Student: The target is a RelE/StbE family addiction module toxin from Coriobacteriia.

Target sequence: MACRVKIQPTASKELEGIVAYLSSFGPNTAASFLDEWENALERLREESIIHRLSRFDILARLGYCTILIKGYIALYFIEDGDVIIAHLFHQSQDYANIVLNGI

Starting minibinder: SFEEVLAKFMIEGSEVVHRLLAENPDEELTIAQSVKILIEFGQMVAAGLSDKEVAKKLKKLAKRYGVSESFMKLLYKNGKKVFERLRAEQ

Here is the predicted structure of the unmutated complex.
Amino acid sequence: MACRVKIQPTASKELEGIVAYLSSFGPNTAASFLDEWENALERLREESIIHRLSRFDILARLGYCTILIKGYIALYFIEDGDVIIAHLFHQSQDYANIVLNGI
Amino acid sequence: SFEEVLAKFMIEGSEVVHRLLAENPDEELTIAQSVKILIEFGQMVAAGLSDKEVAKKLKKLAKRYGVSESFMKLLYKNGKKVFERLRAEQ
Repeated sequence: MACRVKIQPTASKELEGIVAYLSSFGPNTAASFLDEWENALERLREESIIHRLSRFDILARLGYCTILIKGYIALYFIEDGDVIIAHLFHQSQDYANIVLNGI
Repeated sequence: SFEEVLAKFMIEGSEVVHRLLAENPDEELTIAQSVKILIEFGQMVAAGLSDKEVAKKLKKLAKRYGVSESFMKLLYKNGKKVFERLRAEQ
């Protein structure tokens, strides 16, 4: 069976905010992002996926991996073989600092 | 505009879906499924579909997302109220 993907409450709230923002440009913008979000979750479920550590050393040392979704970055870690999505940010945000200040 | 209402609806509508899922534990939706359903609801309300067209779309959505027709109707009933209120506030 493929890996399970779990979404933490923080990431769920961030996803909601992104969808609300994208909906301001029209339903097709939000829908297109959601299609890519679902595609990314499916890729994360595949055992053959290569998990890429964050390019920020401090996040990588905390165990964070990243996957890019239409200009947004999902931060995730592996726990007992499951993918745990902890955050979702726009790639231009200072998300390493945001995550560290939230710890 | 429709887009401004839809953006607010994604926040307030999602809270309604979360509450109704908690009240109906035999029904399940992912976050992405819930949002896709809300987008459909906003488009349906804005398009002014007939009752027959609405009933047909709700049946198709229930099958597509694996929830009961009665639950999908409950979601639409509550979601439509939120969307119409937000539209009136424009």

All structures and binding outcomes here are predictions, not measurements. What does the binder replacement K36Q do?

Tutor: K36, on binder helix 2, touches target L34 and forms a salt bridge with target D35. Predicted affinity decreases sharply against the starting design, our reference, and the mutant has no reliable pose. Neutral glutamine cannot keep the charge pair, which probably explains the loss.

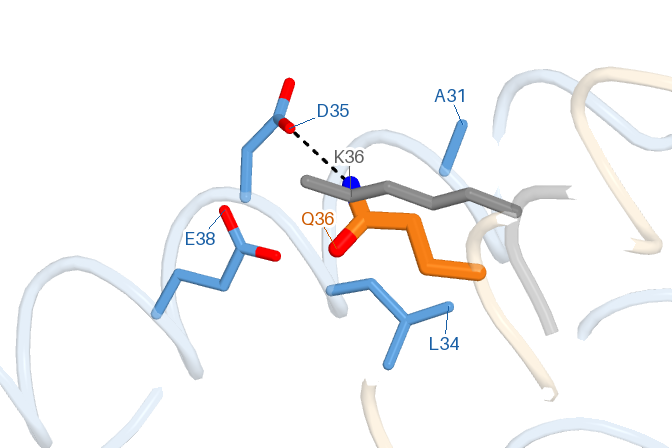
K36Q, with the old side chain gray, the new one orange, and target A31, L34, D35 and E38 blue. Each close-up shows one of several predicted models, with close polar atoms joined by dashes; a bond that most other predictions lack is treated as absent in the text.

Student: What about I31P, on the same helix?

Tutor: I31 rests against target I7, S12 and L15. Proline is predicted to impair binding severely, leaving the pose uncertain. It may both reduce nonpolar contact and disturb the helix backbone.

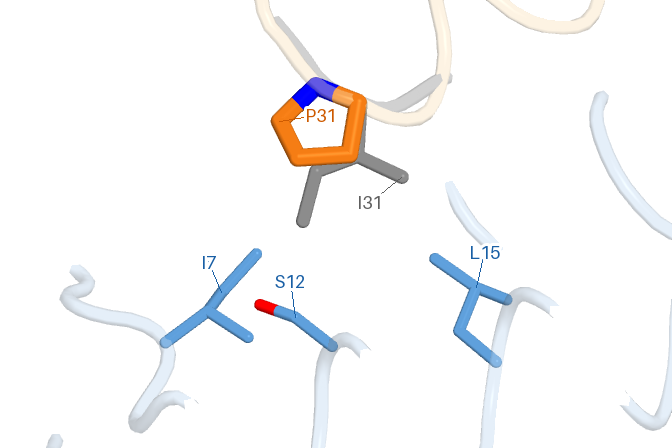
I31P laid onto the reference pose, beside target I7, S12 and L15.

Student: And M10I, on helix 1?

Tutor: M10 covers target V19 and A20. Predicted affinity is essentially unchanged, so the reference stays. Isoleucine keeps both contacts, suggesting that another aliphatic side chain can serve, although binder A7 loses touch with target S24.

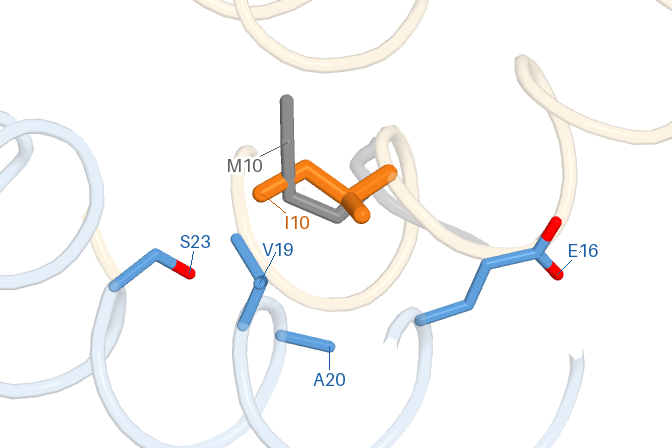
M10I near target E16, V19, A20 and S23.

Student: How does I31L fare?

Tutor: Exchanging the isoleucine that meets target I7, S12 and L15 leaves predicted binding about level, and I31 stays. Leucine reaches S12 and L15 only, so the I7 contact seems dispensable.

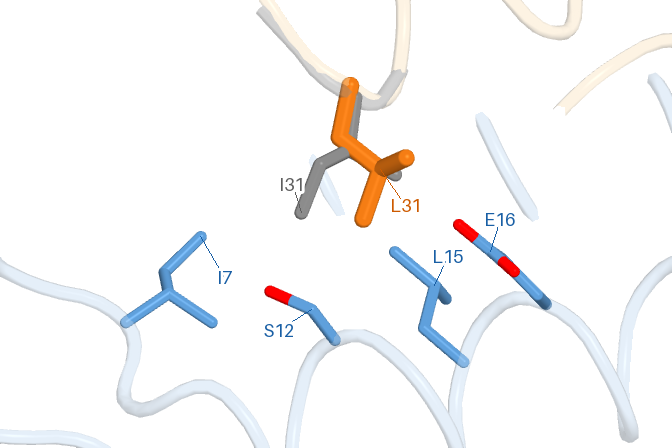
I31L with target I7, S12, L15 and E16.

Student: What happens with A7Y?

Tutor: A7, on helix 1, sits against target S23 and S24. Predicted affinity decreases steeply, with no dependable pose. The tyrosine ring is probably too bulky where the helices approach closely.

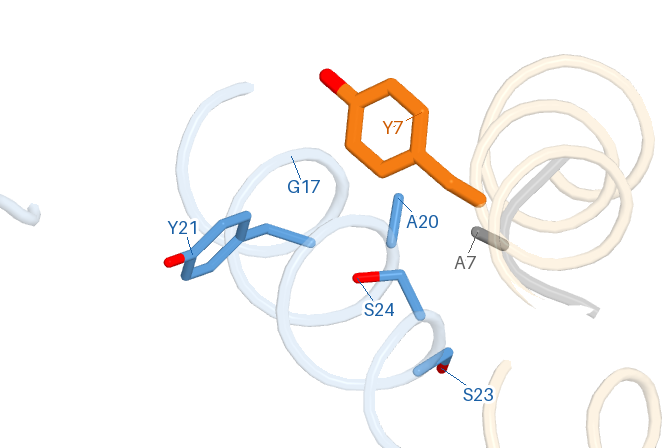
A7Y beside target A20, Y21, S23 and S24.

Student: And its neighbor, L6F?

Tutor: L6 contacts target S23 and P27. This replacement is predicted to impair binding greatly, and the binder cannot be placed with confidence. A rigid ring may fit poorly in the space leucine fills.

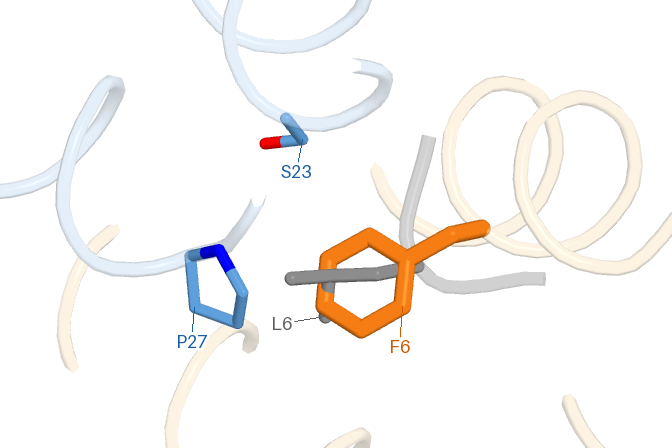
L6F next to target S23 and P27.

Student: What does A7H+I31S give?

Tutor: A7 meets target S23 and S24, while I31 meets target I7, S12 and L15. Predicted affinity decreases markedly, and the pose is unresolved. Histidine could crowd one site and serine could leave the other uncovered, but their effects cannot be separated.

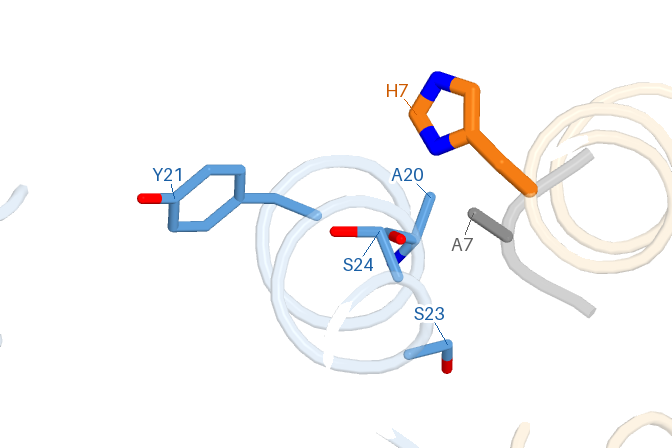
A7H with target A20, Y21, S23 and S24.

Student: How about L6F+I39W?

Tutor: L6 touches target S23 and P27, and I39, on helix 2, also touches P27. Predicted affinity holds about steady, so neither replacement is kept. The binder adopts a different pose, with W39 against target G26 and P27 and F6 making no lasting contact. Since L6F alone fares badly, tryptophan appears to compensate, perhaps by supporting this other arrangement.

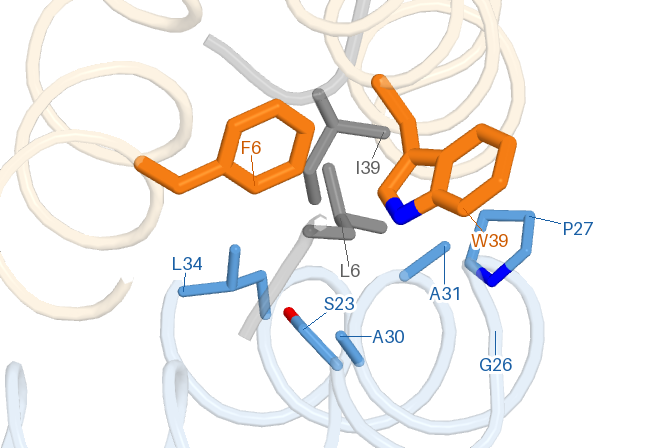
L6F+I39W around target S23, G26, P27 and A30.

Student: And L6Y+K36M?

Tutor: L6 lies on target S23 and P27, and K36 touches target L34 and pairs with D35. The combination is predicted to impair binding heavily, and no clear pose emerges. A ring at position 6 and a lost charge at 36 echo earlier mutants, and either could contribute.

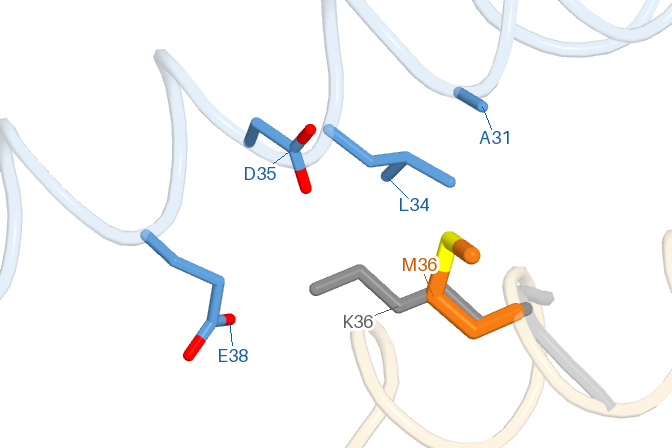
K36M laid onto the reference pose, near target L34, D35 and E38.

Student: What about L6M+S14Y?

Tutor: Both are on helix 1, where L6 meets target S23 and P27 and S14 only grazes target E16. Predicted affinity decreases greatly, without a trustworthy pose. Losing leucine's branched shape or adding tyrosine's bulk might be responsible, but neither is isolated here.

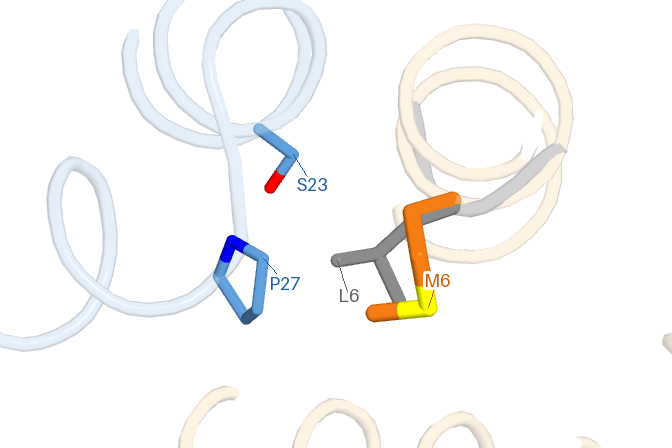
L6M laid onto the reference pose, beside target S23 and P27.

Student: What does E3N do?

Tutor: E3, near the start of helix 1, leans on target S24. Asparagine is predicted to improve binding greatly, and this mutant becomes the reference. N3 touches the same serine, so the contacts do not explain the gain. Possibly a shorter, neutral side chain suits the end of that target helix, where exposed backbone carbonyls disfavor negative charge.

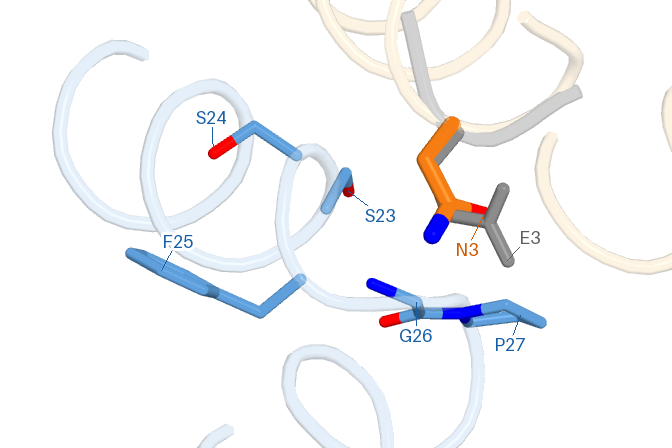
E3N with target S23, S24, F25, G26 and P27.

Student: With N3 in place, how does M10F+I31K fare?

Tutor: M10 covers target V19 and A20, and I31 contacts target I7, S12 and L15. Predicted affinity decreases sharply, and the placement is uncertain. The ring may crowd the interface, or lysine may bring charge onto a largely nonpolar patch, or both.

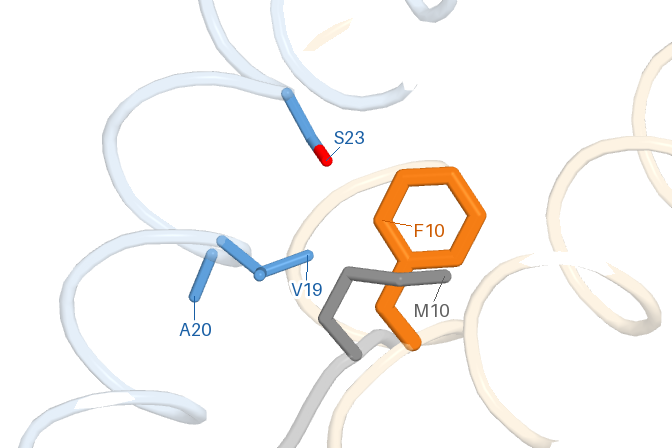
M10F near target V19, A20 and S23.

Student: And A7S+M72I?

Tutor: A7 adjoins target S23 and S24, whereas M72, on helix 4, has no persistent target contact. Predicted affinity increases, and both replacements enter the reference. S7 keeps alanine's contacts and adds a hydrogen bond to the backbone of target A20, while I72 still makes no steady contact. A hydroxyl small enough to fit is a plausible reason, though I72 could contribute through the binder's fold.

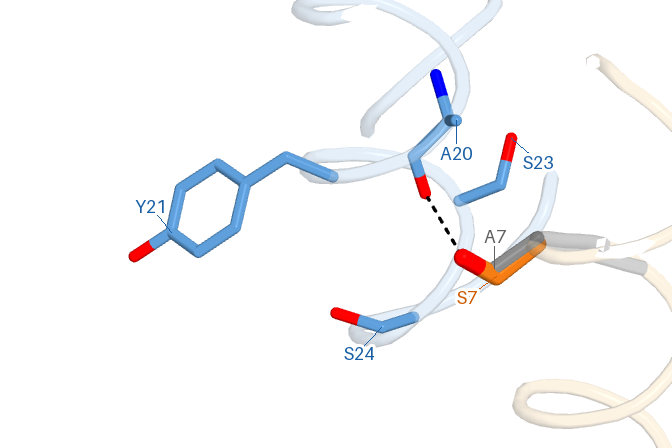
A7S beside target A20, Y21, S23 and S24.

Student: What happens with H18R?

Tutor: H18, on helix 1, does not consistently reach the target. Predicted binding is much the same, so histidine stays. Arginine forms a salt bridge with target E16, and binder S14 also gains contact with E16. The new charge pair may only just repay the cost of shedding water and ordering a long side chain.

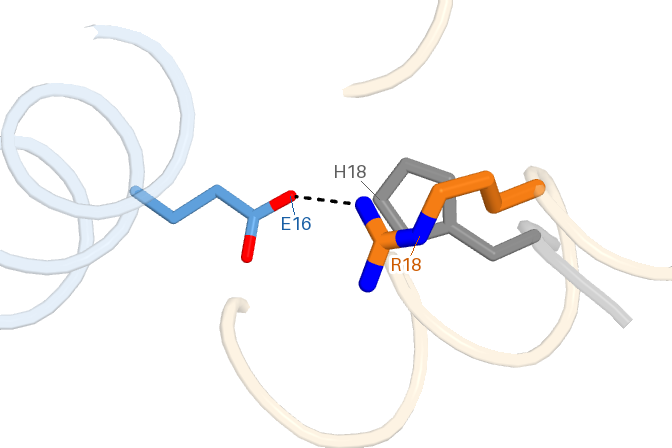
H18R and target E16.

Student: How about V35L?

Tutor: V35, on helix 2, sits against target V19 and L34. Leucine is predicted to improve binding strongly and joins the reference. It keeps both contacts and reaches target L15 too. Binder I39 gains contact with target P27, A30 and A31, while binder M10 loses target V19. The longer side chain probably fills the hydrophobic space between the target helices more fully.

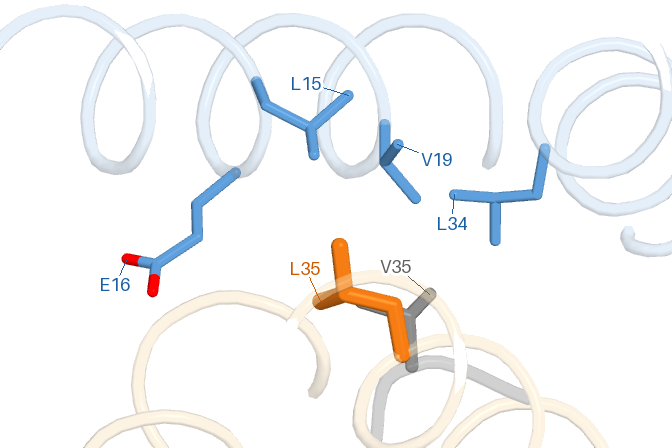
V35L among target L15, E16, V19 and L34.

Student: And K36R?

Tutor: In this reference, K36 touches target L34 and pairs with both D35 and E38. Predicted affinity is about unchanged, so lysine stays. Arginine preserves those interactions and adds a hydrogen bond to the L34 backbone, but binder I31 loses target S12 and binder I39 loses target A31. Positive charge seems to matter more than which residue supplies it.

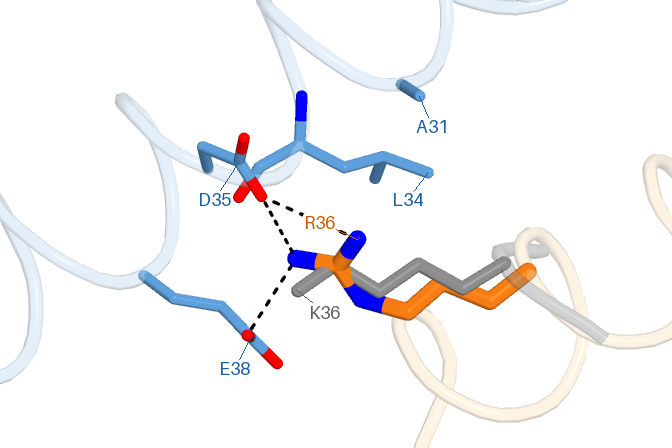
K36R with target A31, L34, D35 and E38.

Student: Which design ranks highest overall?

Tutor: The one carrying E3N+A7S+V35L+M72I. It has a confidently modelled interface and far higher predicted affinity than the start.

Its sequence: SFNEVLSKFMIEGSEVVHRLLAENPDEELTIAQSLKILIEFGQMVAAGLSDKEVAKKLKKLAKRYGVSESFIKLLYKNGKKVFERLRAEQ

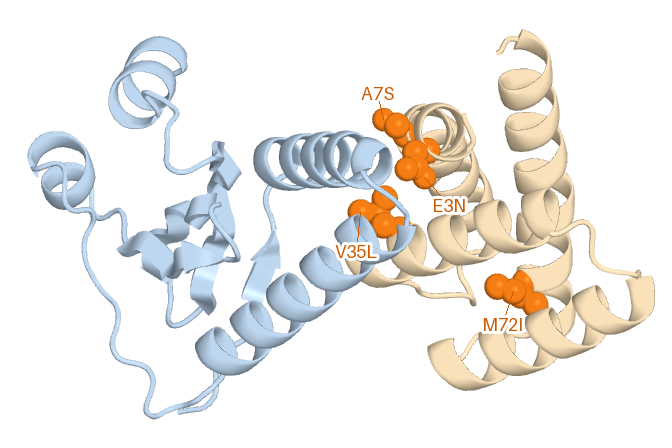
The whole final complex, with the target pale blue, the binder pale orange and the side chains of E3N+A7S+V35L+M72I as orange spheres.

Student: What does this target want from a binder?

Tutor: The predictions favor two helices covering a mostly nonpolar surface. On binder helix 2, that means leucine at 35 against target L15, V19 and L34, and isoleucine or leucine at 31 against target S12 and L15. Binder I39 covers target P27, A30 and A31, and lysine or arginine at 36 pairs with target D35 and E38.

On binder helix 1, they favor asparagine over glutamate at 3 beside target S24, leucine at 6 against target S23 and P27, and methionine or isoleucine at 10 over target A20. Position 7 appears to need a small residue, with serine offering a hydrogen bond to the target backbone.

They argue against proline at 31, a neutral residue at 36 and rings at 7. Rings at 6 also fare poorly, except alongside W39 in a different pose. Polar residues at 31 and rings at 10 or 14 are suspect, though only from paired replacements. An extra salt bridge to target E16 brings no clear predicted benefit.